How does a binder grip a site that is part greasy and part polar? On this DUF5069 domain-containing protein from Planctomycetota, methionine, phenylalanine and leucine side chains lie near a histidine and a serine-rich loop. Nonpolar surface gains from burial, while polar groups need new partners for the water they lose.

The target: MPRRQLRERFEALARTWRNECRFSSSMTEIAMHPAYQQIIGMGRDAVEFLLQELDRQPDHWFWALCAITGEDPVPPEDKGDLAAMAKVWLHWGKEHHYV

The starting minibinder: LARRGLRLRGRPRARYDLKPLRRAVEKARAAGQEEAAEELEKLFYKLMYRYSELPPEYVEAYKEALKIEDFKEKVKRFREILEELEEEEKEDAQ

Computed backbone of the complex, before any changes:
Amino acid sequence: MPRRQLRERFEALARTWRNECRFSSSMTEIAMHPAYQQIIGMGRDAVEFLLQELDRQPDHWFWALCAITGEDPVPPEDKGDLAAMAKVWLHWGKEHHYV
Amino acid sequence: LARRGLRLRGRPRARYDLKPLRRAVEKARAAGQEEAAEELEKLFYKLMYRYSELPPEYVEAYKEALKIEDFKEKVKRFREILEELEEEEKEDAQ
């Protein structure tokens, strides 16, 4: 699939997820949403797009990144600090050549 | 309280409802209390990502903190609860 089509698919899924989950208070509800699951299903093709979204605006993308990459670089003390978690993942993205 | 001598690791834990805290964030924001809203939102995410289950005495402390009407005092009480949780985690890691 061409990269522009991958970006368009990601953006449509992210928009759907945001519209339906913006007031959720449960990480399970957020992560189990069909659009969120389809972003995970894009696999490593979504990693750069997820990192770009974290750079633009911190959001609940950390579960998707962990699920796709199999890694969790965020230290326990940073969990729940969305800005700190985003910085950790953006640094990870640079080290692994996604950004 | 009687938690002295007990650690987080050895105590039963329960899920609890974070929706009231999310609503408190929105109420503070609607009231123009933006600093309190931001602090409550940080606390909400910390509980969601790190403390989604808690020992019963912390669940009760959480519920009592929600009853505080003044947004700044509510933030202060939640910070105290989280500081105690974090200290107990450090002790459990020893």

Every effect on binding described here rests on a computed interface score rather than an experiment, and the structures are computed too.

Tyr49, on binder helix 2, nestles against target Met27, His60, Phe62, Gly80, Leu82 and Met85 and hydrogen-bonds to His60. What does Tyr49 to Phe do? It is predicted to diminish binding. No reliable complex emerges, which suggests that the missing hydroxyl matters.

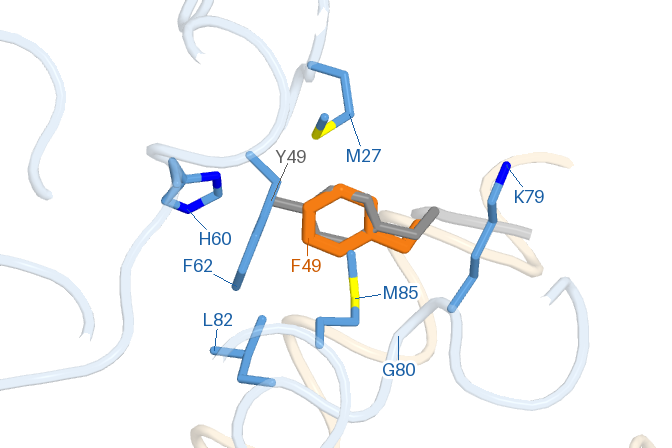
Tyr49 to Phe, with the old side chain gray, the new one orange, and target residues including Met27, His60 and Phe62 blue. Throughout, dashed lines are the polar contacts of just the one model drawn; a bond that most other predictions lack is treated as absent in the text.

What about Tyr49 to Glu, which offers target His60 a carboxylate? The variant is inferior by the score, and its placement is uncertain. Polarity without the ring seems insufficient.

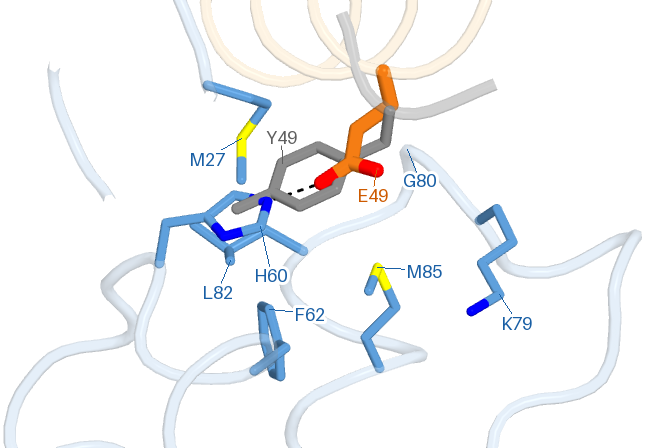
Tyr49 to Glu, near target Met27, His60 and Phe62.

Binder Leu18, on helix 1, grazes target Ser25, while Tyr45, on helix 2, rests on target His60, Gly80 and Leu82. How do Leu18 to Phe and Tyr45 to Lys fare? Together they are predicted to diminish binding. The binder finds no convincing position, and either mutation could be responsible.

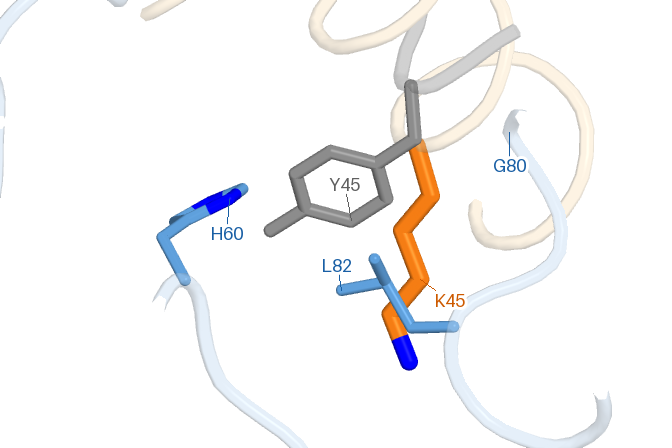
Tyr45 to Lys, beside target His60, Gly80 and Leu82.

Both tyrosines touch target His60, Gly80 and Leu82, so what follows from Tyr45 to Ala with Tyr49 to Ala? By the score, the pair is inferior. The docking is unresolved, plausibly because methyl groups cover too little of this patch.

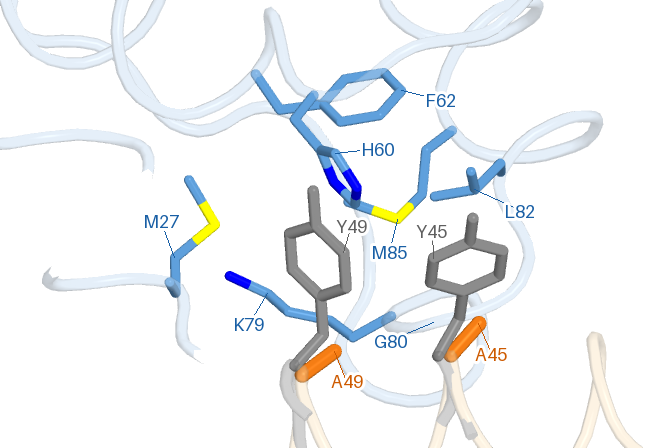
Tyr45 to Ala and Tyr49 to Ala, laid onto the earlier pose near target His60, Phe62 and Leu82.

Suppose Leu18 to Gln, beside target Ser25, accompanies Tyr45 to Arg, beside target His60: what then? Predicted binding diminishes, with no dependable pose. Positive charge at 45 may be unwelcome, though both rounds that introduce it also change Leu18.

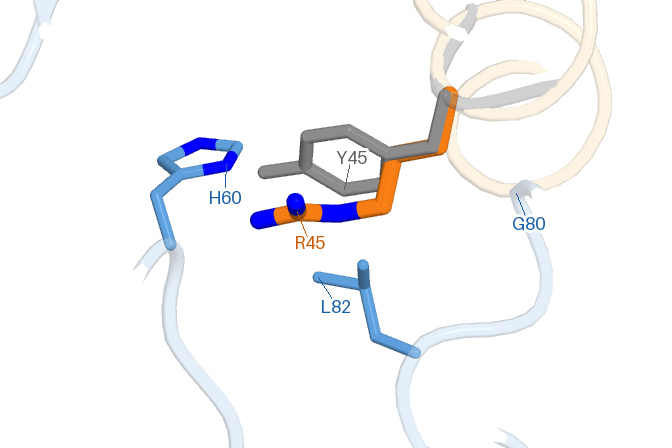
Tyr45 to Arg, laid onto the earlier pose by target His60, Gly80 and Leu82.

Phe44, on binder helix 2, leans on target Ser25. What if Phe44 to Met joins Tyr49 to Phe, at target His60? This design is inferior by the score and cannot be placed with confidence. Losing the hydroxyl may be explanation enough.

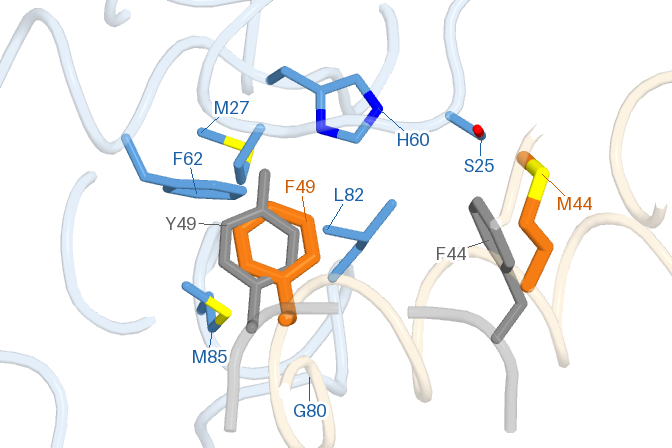
Phe44 to Met and Tyr49 to Phe, with target Ser25, Met27 and His60.

Does Lys90 to Arg matter, at a position on binder helix 4 with no lasting target contact? Predicted binding is essentially unchanged. Arginine keeps the charge and likewise stays clear, and the starting design remains the running best.

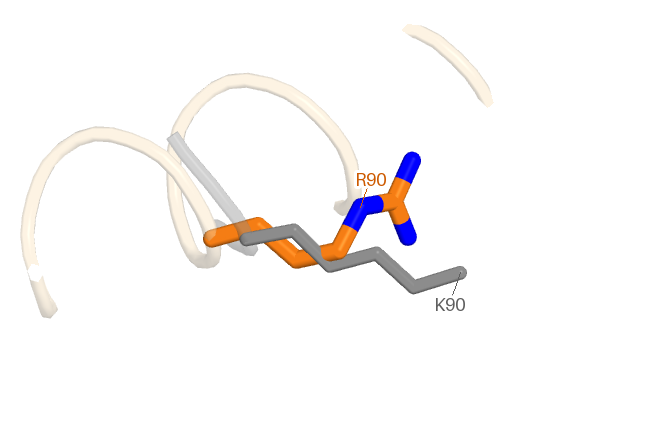
Lys90 to Arg, with no target residue close enough to draw.

The binder's own Leu82, also on helix 4, makes no steady contact either. What comes of Leu82 to Ile? It is superior by the score and enters the running best. Isoleucine also stays off the target, so contacts do not explain the gain.

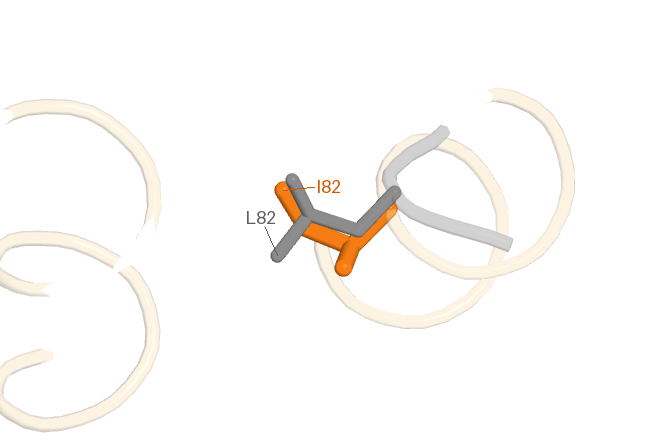
Binder Leu82 to Ile, with no target residue in range.

Binder Arg22, on helix 1, brushes target Phe23 and Ser25. How does Arg22 to Leu combine with Tyr49 to Val, in the patch around target His60? The combination is predicted to diminish binding, and no clear pose results. Valine supplies neither ring nor hydroxyl, though the change at 22 may contribute.

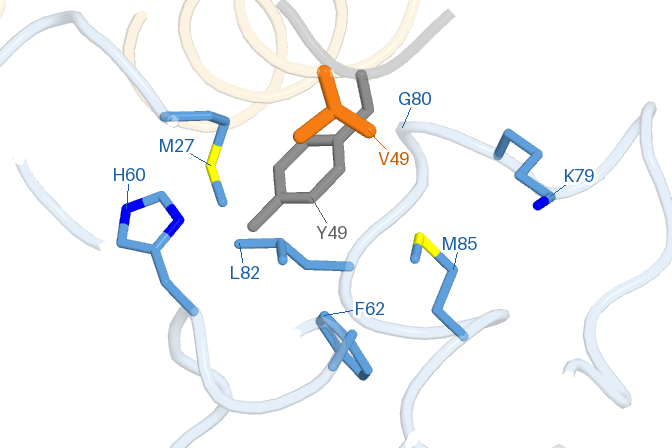
Tyr49 to Val, among target Met27, His60, Phe62 and Met85.

Glu26, on binder helix 1, only skims target Phe23, and Phe44 lies against target Ser25. What do Glu26 to Leu and Phe44 to Leu bring? They are predicted to boost binding greatly, and both join the running best. Leu26 packs against Phe23, Leu44 hardly reaches Ser25, and binder Arg22 gains hydrogen bonds to the backbone of target Phe23 and Ser24. Perhaps a smaller residue at 44 lets the loop settle against helix 1, but neither mutation is tested alone.

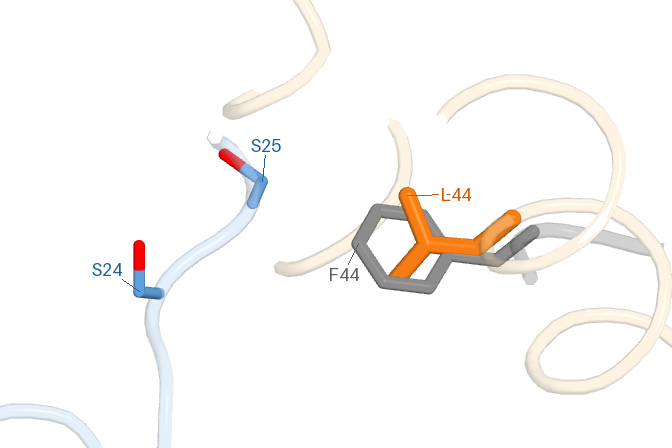
Phe44 to Leu, beside target Ser24 and Ser25.

With those leucines at target Phe23 and Ser25, what happens on changing Leu26 to Ile and Leu44 to Asn? The result is far inferior by the score. Ile26 still meets Phe23, Asn44 hydrogen-bonds to Ser25, binder Met48 reaches target His60, and binder Lys19 forms a salt bridge with target Glu29. Yet the Lys19 backbone loses its hydrogen bond to Ser25, and binder Arg22 loses its bonds to the loop backbone. The lost contacts apparently outweigh the new ones.

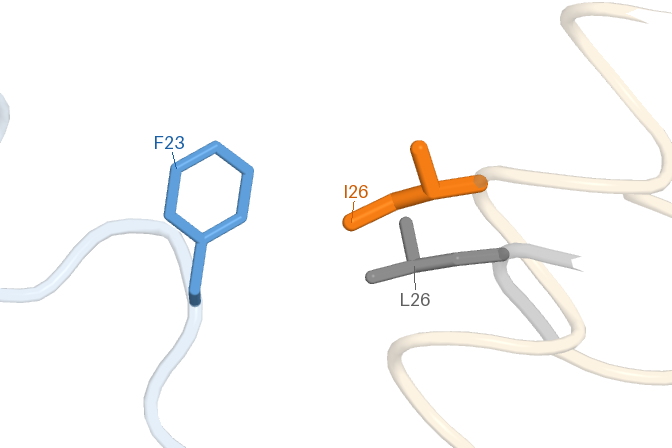
Leu26 to Ile, next to target Phe23.

In the running best, Arg22 holds target Phe23 and Ser24, and Tyr49 touches target Lys79 besides its original partners. What of Arg22 to Gln with Tyr49 to Lys? Predicted binding diminishes sharply. No trustworthy arrangement appears, possibly because both regions are disturbed at once.

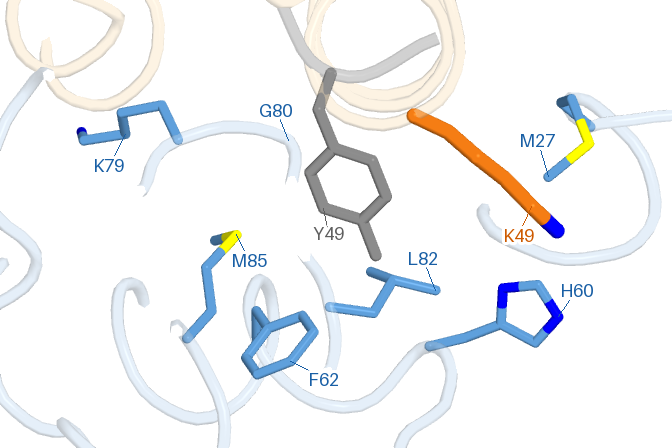
Tyr49 to Lys, near target Met27, His60 and Lys79.

Lys46, on binder helix 2, lightly contacts target Glu77, Lys79 and Gly80. Where does Lys46 to Thr lead, alongside Tyr49 to Asp at target His60? It gives a design far inferior by the score, with no settled pose. A short, charged side chain probably suits this largely nonpolar patch poorly, although Thr46 may share the blame.

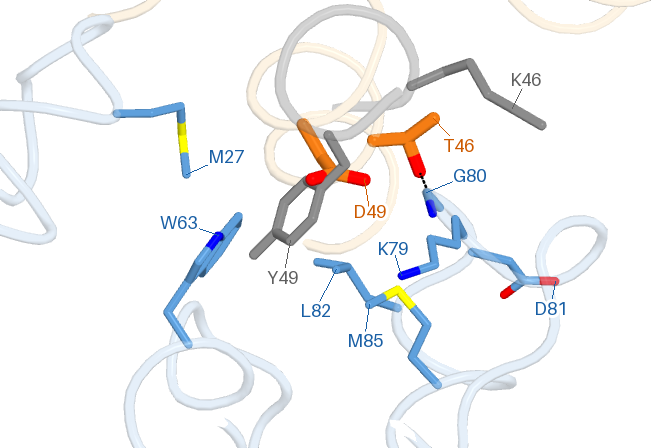
Tyr49 to Asp and Lys46 to Thr, with target Met27, Trp63, Lys79 and Gly80.

Arg50, on binder helix 2, hydrogen-bonds to the backbone of target Pro76. What is the effect of Arg50 to Leu? The score is about level, and the mutation is not kept. Leu50 lies against target Lys79, so packing may offset the lost bond.

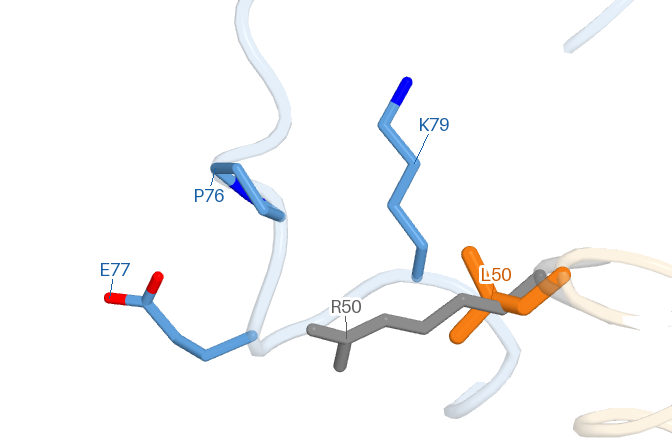
Arg50 to Leu, by target Pro76, Glu77 and Lys79.

Met48, on the same helix, presses on target Ser25 and Met27. How does Met48 to Asp turn out? It is predicted to diminish binding severely, leaving the complex ill defined. A flexible nonpolar chain gives way to a charge that is likely costly to bury.

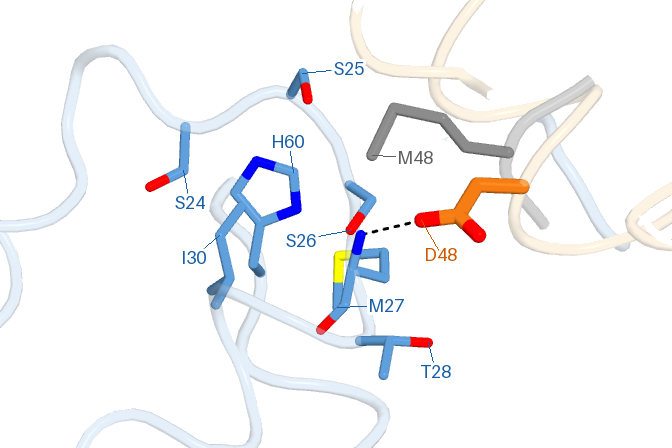
Met48 to Asp, near target Ser25, Ser26 and Met27.

Binder Leu26 sits on target Phe23, and Tyr45 on target His60, Gly80 and Leu82. What results from Leu26 to Glu with Tyr45 to Asn? The pair is superior by the score and becomes the running best. The restored Glu26 packs on Phe23, while Asn45 retains only target Leu82. These contacts do not explain the gain, but they suggest that neither Leu26 nor Tyr45 is essential.

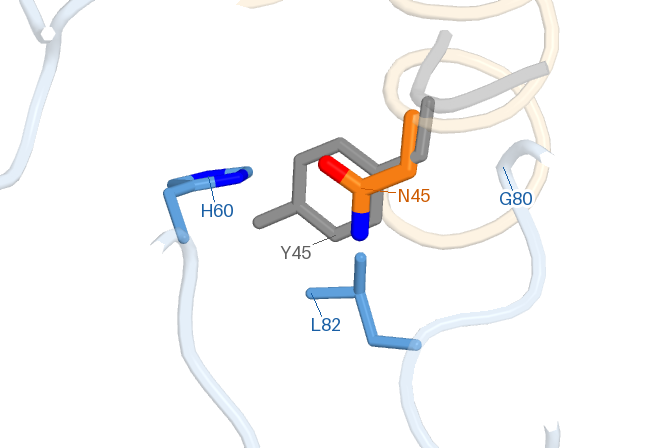
Tyr45 to Asn, beside target His60, Gly80 and Leu82.

Binder Arg22 and Glu26 now both lie against target Phe23, and the arginine bonds to the backbone of target Ser24. What do Arg22 to Glu and Glu26 to Asp do? They are predicted to diminish binding greatly. Glu22 shifts to target Ser24 and Ser25, hydrogen-bonding to the latter, while Asp26 loses steady contact and Met48 leaves target Ser26. Binder Lys19, Leu44 and Tyr49 gain contacts with target Glu29, Ser25 and Lys79, respectively, but uncovering Phe23 may cost more.

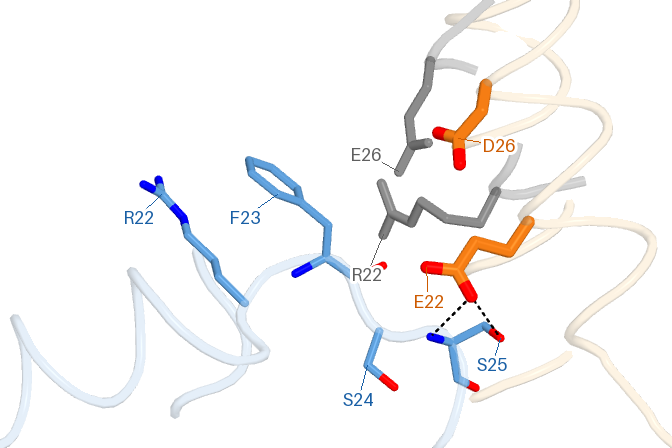
Binder Arg22 to Glu and Glu26 to Asp, with the target's Arg22, Phe23, Ser24 and Ser25.

The best design overall carries Phe44 to Leu, Tyr45 to Asn and Leu82 to Ile. It is far superior to the start by the score, and its interface is confidently predicted.

Its sequence: LARRGLRLRGRPRARYDLKPLRRAVEKARAAGQEEAAEELEKLLNKLMYRYSELPPEYVEAYKEALKIEDFKEKVKRFREIIEELEEEEKEDAQ

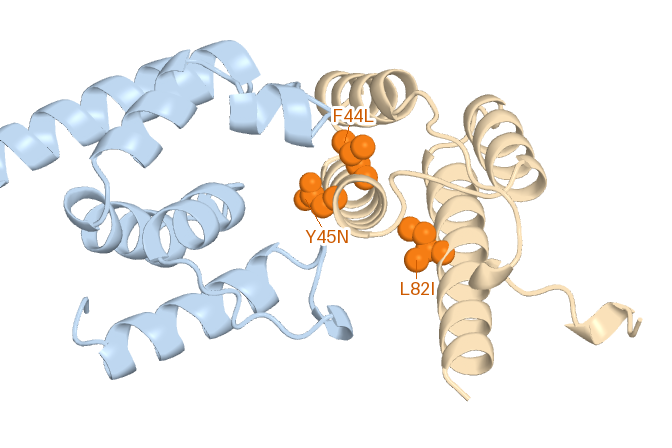
The final complex, with the target pale blue, the binder pale orange, and side chains that differ from the start as orange spheres.

What, then, does this target want? The predictions favor tyrosine at binder position 49, with its ring among target Met27, Phe62, Leu82 and Met85 and a hydrogen bond to His60. Beside it they favor methionine over aspartate at 48, against target Ser25, Ser26 and Met27. On helix 1, they favor Arg22 bonding to the target loop's backbone, the Lys19 backbone bonding to target Ser25, and a residue at 26, glutamate or leucine, long enough to reach target Phe23.

Binder position 50 accepts arginine or leucine, while support for Leu44 and Asn45 comes only from paired mutations. The predictions argue against replacing Tyr49, placing aspartate at 48 and, more tentatively, adding positive charge at 45 or trading the hold on the Phe23 loop for other polar contacts.